Antibody Fv design against a DNA-binding protein from Eubacteriales

Target sequence: MSKSEKLPENIKPEMIGEKRYVRISEGARRYSVSPNTFRMMAAEAHAIIHVRRIVLIDTKMIDEYLEAFREE

Starting heavy (HC) and light (LC) variable domains, each numbered sequentially: VH: QVQLVQSGAEVKKPGASVKVSCKASGYSLKFSVFSWVRQAPGQGIEWMGWINLLDGLTNYAQKVQGRVTMTTDRSTSTAYMDLRSLRSDDTAVYYCARAKAAYLFGELVIIPISVWGQGTTVTVSS VL: DVVMTQSPLSLPVTLGQPASISCRSSQSLLDSDGDNLLNWFQQRPGQSPRRLIYKASNRSSGVPDRFSGSGSGTDFTLKISRVEAEDVGFYYCMQNFQGRYTFGGGTKVEIK

Co-folded model of the target and the binder:
Amino acid sequence: MSKSEKLPENIKPEMIGEKRYVRISEGARRYSVSPNTFRMMAAEAHAIIHVRRIVLIDTKMIDEYLEAFREE
Amino acid sequence: QVQLVQSGAEVKKPGASVKVSCKASGYSLKFSVFSWVRQAPGQGIEWMGWINLLDGLTNYAQKVQGRVTMTTDRSTSTAYMDLRSLRSDDTAVYYCARAKAAYLFGELVIIPISVWGQGTTVTVSS
Amino acid sequence: DVVMTQSPLSLPVTLGQPASISCRSSQSLLDSDGDNLLNWFQQRPGQSPRRLIYKASNRSSGVPDRFSGSGSGTDFTLKISRVEAEDVGFYYCMQNFQGRYTFGGGTKVEIK
């Protein structure tokens, strides 16, 4: 029996963080790059996780990778 | 935010080796290149090389090629510089410096050095 | 490797007056993105170097606006618009073209 899908009153949607682990297509949309570019970024960031046949990208690793290019 | 602490002063005889360490602390150290430079008394700064923390790739200055080995320990975020066959003109203050660096489309992109260690005095005397 | 030639070697200045340091490279430092990969470092007496300017003209965080960099290709200049007592020390240009670094010979700035 499914329970109510309502969020508790004191938790708003923006308080629910974005997924840490995403598929390539999801990550490409979130980071505004092509899927091929995102795949390359994920490899270079060492962010790729294989769970059986599923490929997930750790976005914490993607964020750390992108910080390497930030100028002061 | 990022801090680099180097090992203590060394006194060596000609022909010996020295190994200087550089421990990094702070945020986002995974994507780092550690450069080593030296400054002889009353002289300018001379680049010796760098090592990429992530994959261990090195790039050595031609002047010290063959005498220097740079290594890292990723678990402690520590870089090492080993200089062999010491001569009196190797007497200098040795600095480590950290630059942010990561691969982009297969090329290593290095942001210019922004953080320096405190320096390690190495004296080579007979 | 790229050779960096810096002048003058010594620069005595009067407090409150401008100072100008020149740096010339043996080859162009302009990369494919249009950036000049030339940096300026300050080394105060007894201290480690710190970066003042990157990509020829961008001030690093916390660097006073009296410091400015200019130039392109092979000729670069660091200017201090009004020298203060804390600006005493050595100044070095450094290129990082293609991931290999070379430094200029340095310029000693001192108050006369």

All structures and binding outcomes here are computer predictions, not measurements.

Q: HC Ala101 only grazes target Ala68. Is the HC p.Ala101Ile variant a predicted improvement over the starting design?

A: No, it is a large step backward and is dropped. No reliable complex is modelled, perhaps because a branched side chain crowds this part of CDR-H3.

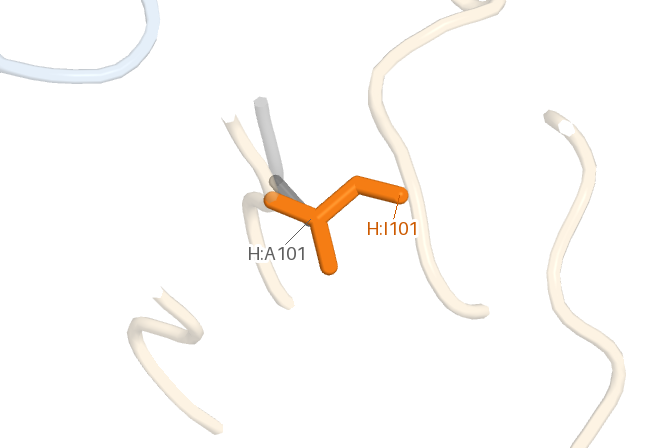
HC p.Ala101Ile, with no target residue near enough to draw; close-ups show old side chains in gray, new ones in orange and target residues in blue. Only one of the repeated predictions is pictured each time, with dashes for its possible hydrogen bonds; the text follows the consensus of the predictions, so the two can differ.

Q: HC Ile111, in CDR-H3, rests against target Phe69. Following HC p.Ile111Leu, how does predicted binding compare with the starting design?

A: It is better, making this the best design so far. Leucine keeps Phe69 and also reaches target Glu71. Moving the branch farther from the backbone probably improves the fit without sacrificing hydrophobic character.

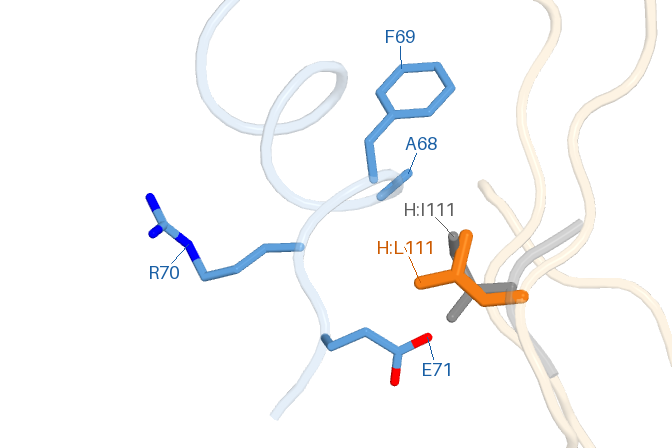
HC p.Ile111Leu beside target Phe69 and Glu71.

Q: HC Lys100 hydrogen-bonds to the backbone of target Glu67 and Arg70 and lies against Ala68. HC Ala102 meets target Tyr65 and Phe69, while LC Lys55 brushes target Glu71. Do HC p.Lys100Asp, HC p.Ala102Gln and LC p.Lys55Arg make the modelled association less stable?

A: Yes, much less stable, and they are discarded. The model finds no convincing placement. Aspartate cannot donate lysine's hydrogen bonds, and glutamine may crowd the aromatic rings, but the replacements cannot be judged separately.

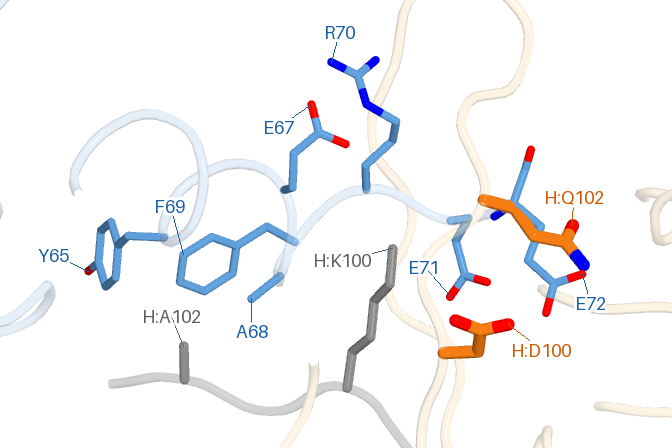
HC p.Lys100Asp and p.Ala102Gln, overlaid on the earlier pose, near target Tyr65, Glu67, Phe69 and Arg70.

Q: HC Phe31, in CDR-H1, contacts target Ala45, Glu64, Tyr65 and Ala68. HC Leu104 meets target Phe69, and HC Ser114 skims target Glu72. Are HC p.Phe31Trp, p.Leu104Glu and p.Ser114His a predicted improvement over the best design so far?

A: No, they are a large setback and are not kept. The binding arrangement becomes uncertain. Tryptophan may be too bulky, or glutamate too polar beside Phe69.

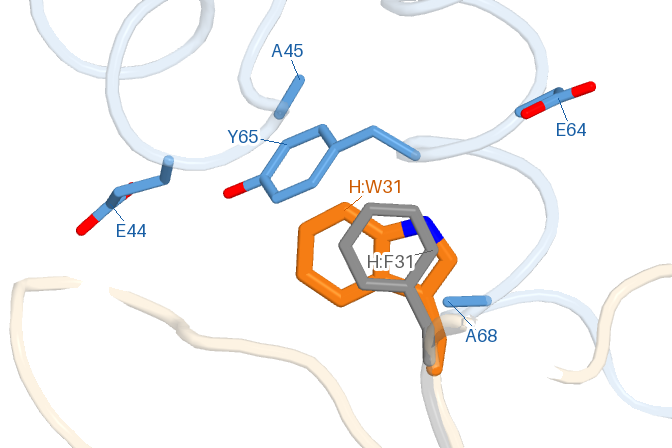
HC p.Phe31Trp, overlaid on the earlier pose, near target Ala45, Glu64, Tyr65 and Ala68.

Q: HC Leu54, in CDR-H2, leans on target His46. HC Leu111 contacts target Phe69 and Glu71, and HC Pro112 grazes Glu71. Following HC p.Leu54Arg, p.Leu111Tyr and p.Pro112Thr, how does predicted binding compare with the best design so far?

A: It is worse, so the variant is dropped. Arg54 and Tyr111 keep His46 and Phe69 respectively, adding hydrogen bonds to the former and to the latter's backbone, and HC Lys30 gains a salt bridge with target Glu64. However, positions 111 and 112 lose Glu71. That loss, or a looser loop without proline, may outweigh the gains.

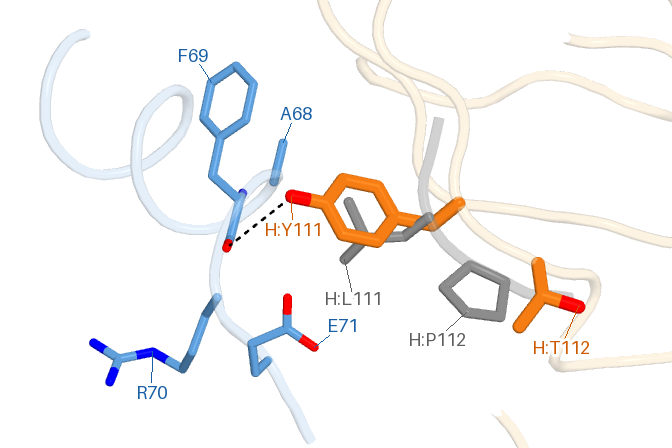
HC p.Leu111Tyr and p.Pro112Thr near target Phe69 and Glu71.

Q: HC Leu111 contacts target Phe69 and Glu71, HC Ser114 skims target Glu72, and framework residue LC Tyr54 lies against Glu71. Do HC p.Leu111Ile, HC p.Ser114Arg and LC p.Tyr54Phe make the modelled association less stable?

A: Yes, it is less stable, and none is retained. Arg114 settles against Glu72, but Ile111 and Phe54 make only glancing contacts. Undoing the second round's gain probably contributes.

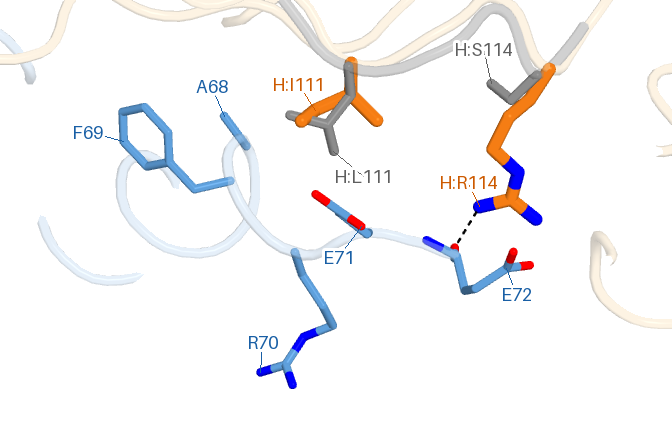
HC p.Leu111Ile and p.Ser114Arg near target Phe69, Glu71 and Glu72.

Q: HC Lys100 hydrogen-bonds to the backbone of target Glu67 and Arg70, while HC Ser114 and LC Ser61 lightly touch target Glu72. Are HC p.Lys100His, HC p.Ser114Arg and LC p.Ser61Asn a predicted improvement over the best design so far?

A: No, they fare far worse and are discarded. No dependable complex emerges. Arg114 allowed one in the previous round, so suspicion falls mainly on histidine, which lacks lysine's reach and steady positive charge.

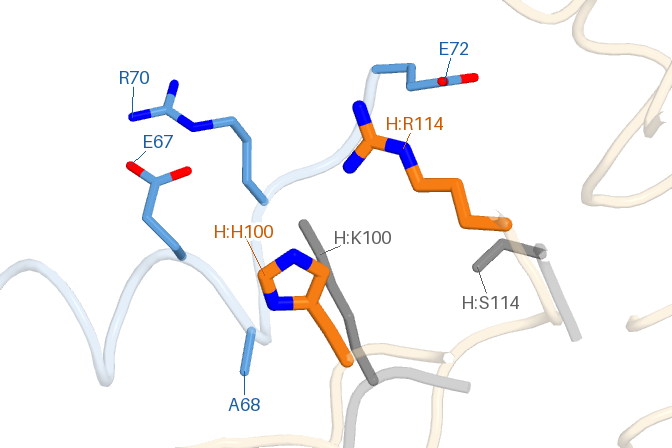
HC p.Lys100His and p.Ser114Arg near target Glu67, Arg70 and Glu72.

Q: HC Lys30 brushes target Ala45, His46 and Met61. HC Phe31 contacts target Ala45, Glu64, Tyr65 and Ala68, while LC Asp35 has no lasting partner. Following HC p.Lys30Arg, HC p.Phe31Tyr and LC p.Asp35Asn, how does predicted binding compare with the best design so far?

A: It is better, and all three carry forward. Arg30 lies against Glu64, Tyr31 keeps the old ring's partners except Ala45, and Asn35 stays uninvolved. HC Phe105 loses target Thr37 and a backbone hydrogen bond to target Glu44. Arginine beside glutamate and one less negative charge may suit this acidic surface, though no replacement is tested alone.

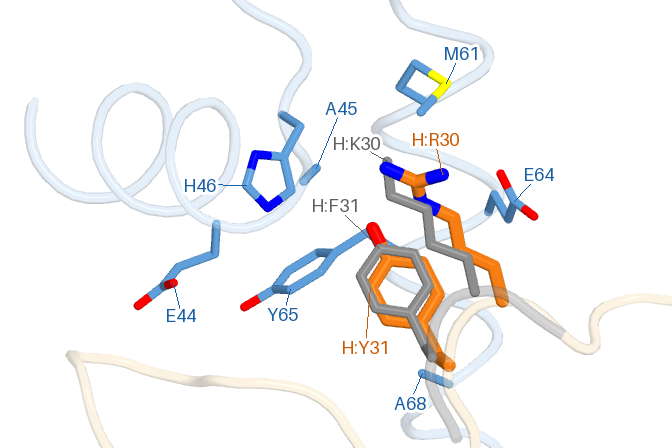
HC p.Lys30Arg and p.Phe31Tyr near target Glu64, Tyr65 and Ala68.

Q: HC Ala99 and Glu107, in CDR-H3, and LC Asn96, in CDR-L3, make no persistent target contact. Do HC p.Ala99Ser, HC p.Glu107Lys and LC p.Asn96Asp make the modelled association less stable?

A: No, it becomes more stable, giving a new best design so far. The new residues also lack steady partners, so contacts do not explain the gain. Loop shape or a more positive net charge might.

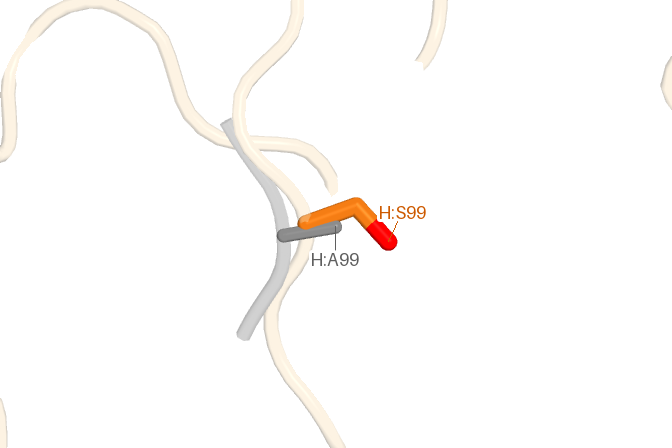
HC p.Ala99Ser, with no target residue near enough to draw.

Q: HC Tyr103 rests against target Glu44, and its backbone hydrogen-bonds to target Tyr65. HC Leu104 meets target Phe69. Are HC p.Tyr103Asn and p.Leu104Phe a predicted improvement over the best design so far?

A: Yes, and both are kept. Asn103 preserves the old interactions and adds a hydrogen bond to Glu44, while Phe104 spans Phe69 and target Met40. HC Phe105 regains target Thr37, although HC Gly106 loses its backbone bond to Glu44. The pair plausibly matches an amide to a carboxylate and a broader ring to a hydrophobic patch.

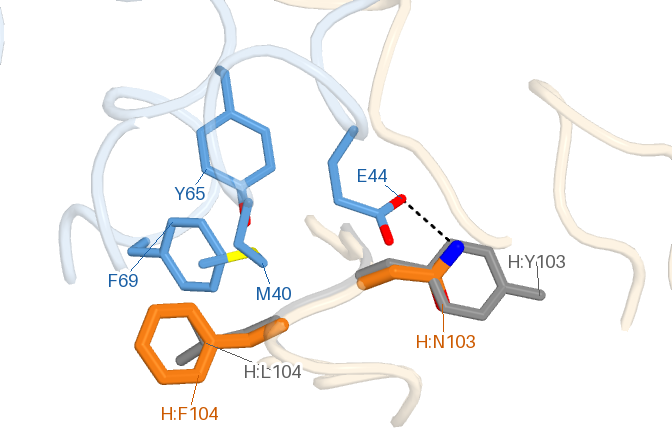
HC p.Tyr103Asn and p.Leu104Phe near target Met40, Glu44, Tyr65 and Phe69.

Q: HC Tyr31 contacts target Glu64, Tyr65 and Ala68, HC Phe104 covers target Met40 and Phe69, and HC Phe105 covers target Thr37 and Met40. Following HC p.Tyr31Glu, p.Phe104Leu and p.Phe105Asn, how does predicted binding compare with the best design so far?

A: It is far worse, and the variant is dropped. The model cannot place the binder with confidence. Removing these rings probably strips away much hydrophobic contact, and Glu31 may repel Glu64.

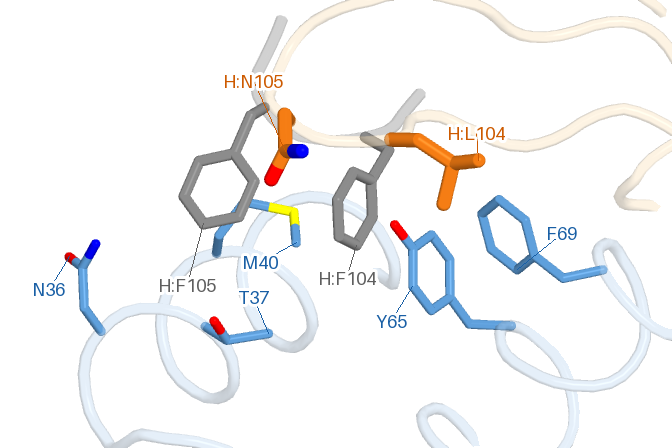
HC p.Phe104Leu and p.Phe105Asn, overlaid on the earlier pose, near target Thr37, Met40 and Phe69.

Q: HC Tyr31 lies against target Glu64, Tyr65 and Ala68, HC Asn103 hydrogen-bonds to target Glu44 and Tyr65, and HC Phe105 meets target Thr37 and Met40. Do HC p.Tyr31Glu, p.Asn103Tyr and p.Phe105Trp make the modelled association less stable?

A: Yes, far less stable, so they are discarded. Trp105 adds target Asn36, but Glu31 retains only Ala68 and Tyr103 loses the Glu44 hydrogen bond. Target Glu72 trades its bonds with HC Lys100 and Ser114 for a salt bridge with LC Arg51. Losing the ring at 31 is again a likely contributor.

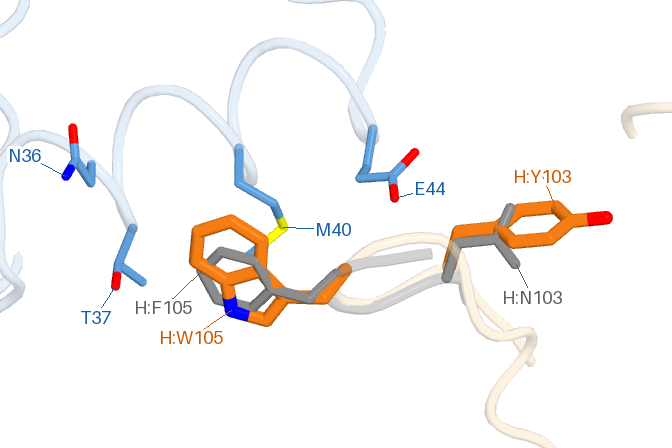
HC p.Asn103Tyr and p.Phe105Trp near target Asn36, Thr37, Met40 and Glu44.

Q: HC Ala102 sits against target Tyr65 and Phe69. Is the HC p.Ala102Leu variant a predicted improvement over the best design so far?

A: No, it is a large step backward, and alanine stays. No credible complex forms in the model. Leucine is hydrophobic, so size is the likely problem, which also fits the earlier glutamine variant.

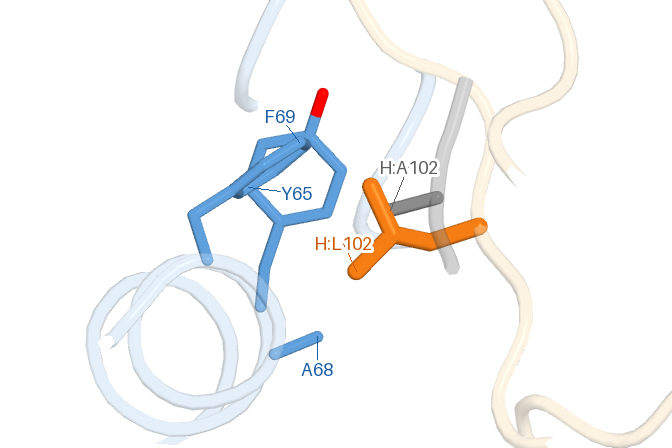
HC p.Ala102Leu beside target Tyr65, Ala68 and Phe69.

Q: HC Asn103 hydrogen-bonds to target Glu44 and Tyr65, HC Phe104 spans target Met40 and Phe69, and LC Asp96 has no steady partner. Following HC p.Asn103Tyr, HC p.Phe104Leu and LC p.Asp96Asn, how does predicted binding compare with the best design so far?

A: It is worse, and these reversions are dropped. Position 103 loses its Glu44 hydrogen bond, Leu104 loses Met40, and Asn96 remains uninvolved. HC Gly106 regains its bond to Glu44, apparently without compensating. This supports the tenth round's pair without separating their contributions.

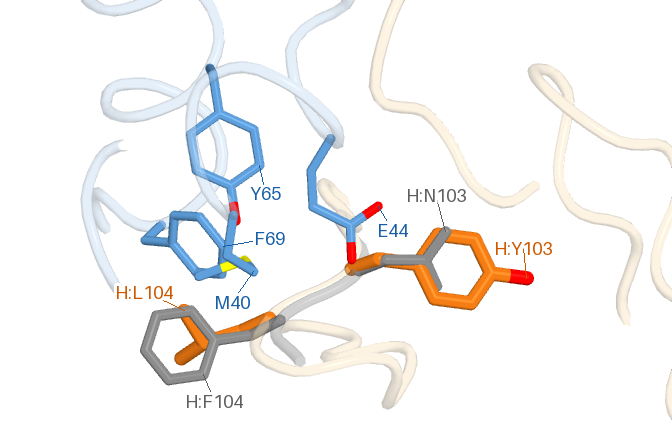
HC p.Asn103Tyr and p.Phe104Leu near target Met40, Glu44, Tyr65 and Phe69.

Q: HC Tyr31 contacts target Glu64, Tyr65 and Ala68, HC Gly106 grazes target Glu44, and HC Ser114 hydrogen-bonds to target Glu72. Do HC p.Tyr31Thr, p.Gly106Asp and p.Ser114Ala make the modelled association less stable?

A: Yes, much less stable, and none is kept. Thr31 reaches only Ala68, while Asp106 and Ala114 lack steady contacts. The Glu72 salt bridge passes from HC Lys100 to LC Arg51. The missing ring, the missing hydroxyl at 114 and an acid near Glu44 could each contribute.

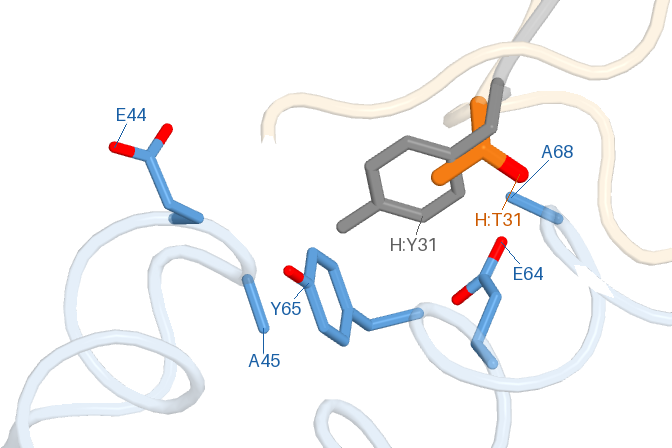
HC p.Tyr31Thr near target Glu64, Tyr65 and Ala68.

The best design overall comes from round ten and includes the replacements from rounds two, eight and nine. It is predicted to bind far better than the start, with a confidently modelled interface.

Final sequences: VH: QVQLVQSGAEVKKPGASVKVSCKASGYSLRYSVFSWVRQAPGQGIEWMGWINLLDGLTNYAQKVQGRVTMTTDRSTSTAYMDLRSLRSDDTAVYYCARSKAANFFGKLVILPISVWGQGTTVTVSS VL: DVVMTQSPLSLPVTLGQPASISCRSSQSLLDSDGNNLLNWFQQRPGQSPRRLIYKASNRSSGVPDRFSGSGSGTDFTLKISRVEAEDVGFYYCMQDFQGRYTFGGGTKVEIK

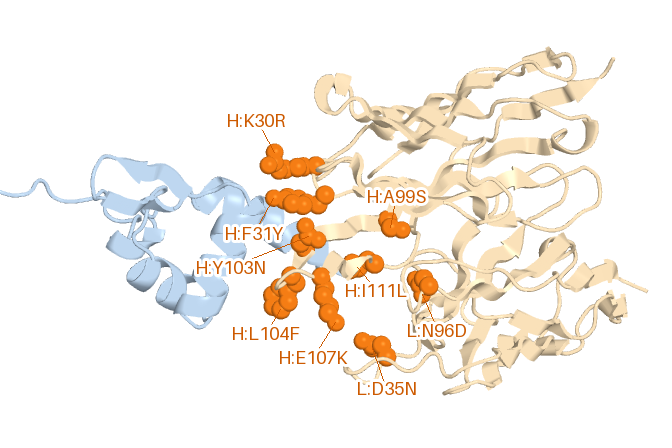
The final complex, with the target pale blue, the binder pale orange and side chains that differ from the start as orange spheres.

The predictions favor an interface carried mainly by CDR-H3, with hydrophobic cover for target Met40, Tyr65 and Phe69. That means a small alanine at HC 102, phenylalanines at HC 104 and 105, valine at HC 109 and leucine at HC 111. In CDR-H1, they favor a phenylalanine-sized or tyrosine-sized ring at HC 31, against target Glu64, Tyr65 and Ala68.

Around this core, they favor positive or hydrogen-bonding partners for the target's glutamates: HC Arg30 for Glu64, HC Asn103 for Glu44, LC Lys55 for Glu71, and HC Lys100 and Ser114 for Glu72, with Lys100 also bonding to the backbone of target Glu67 and Arg70.

The clearest thing to avoid is added bulk at HC 101 or 102. Combined replacements also argue, less directly, against losing HC Lys100, removing the ring at HC 31, or introducing acids at HC 31, 100, 104 or 106.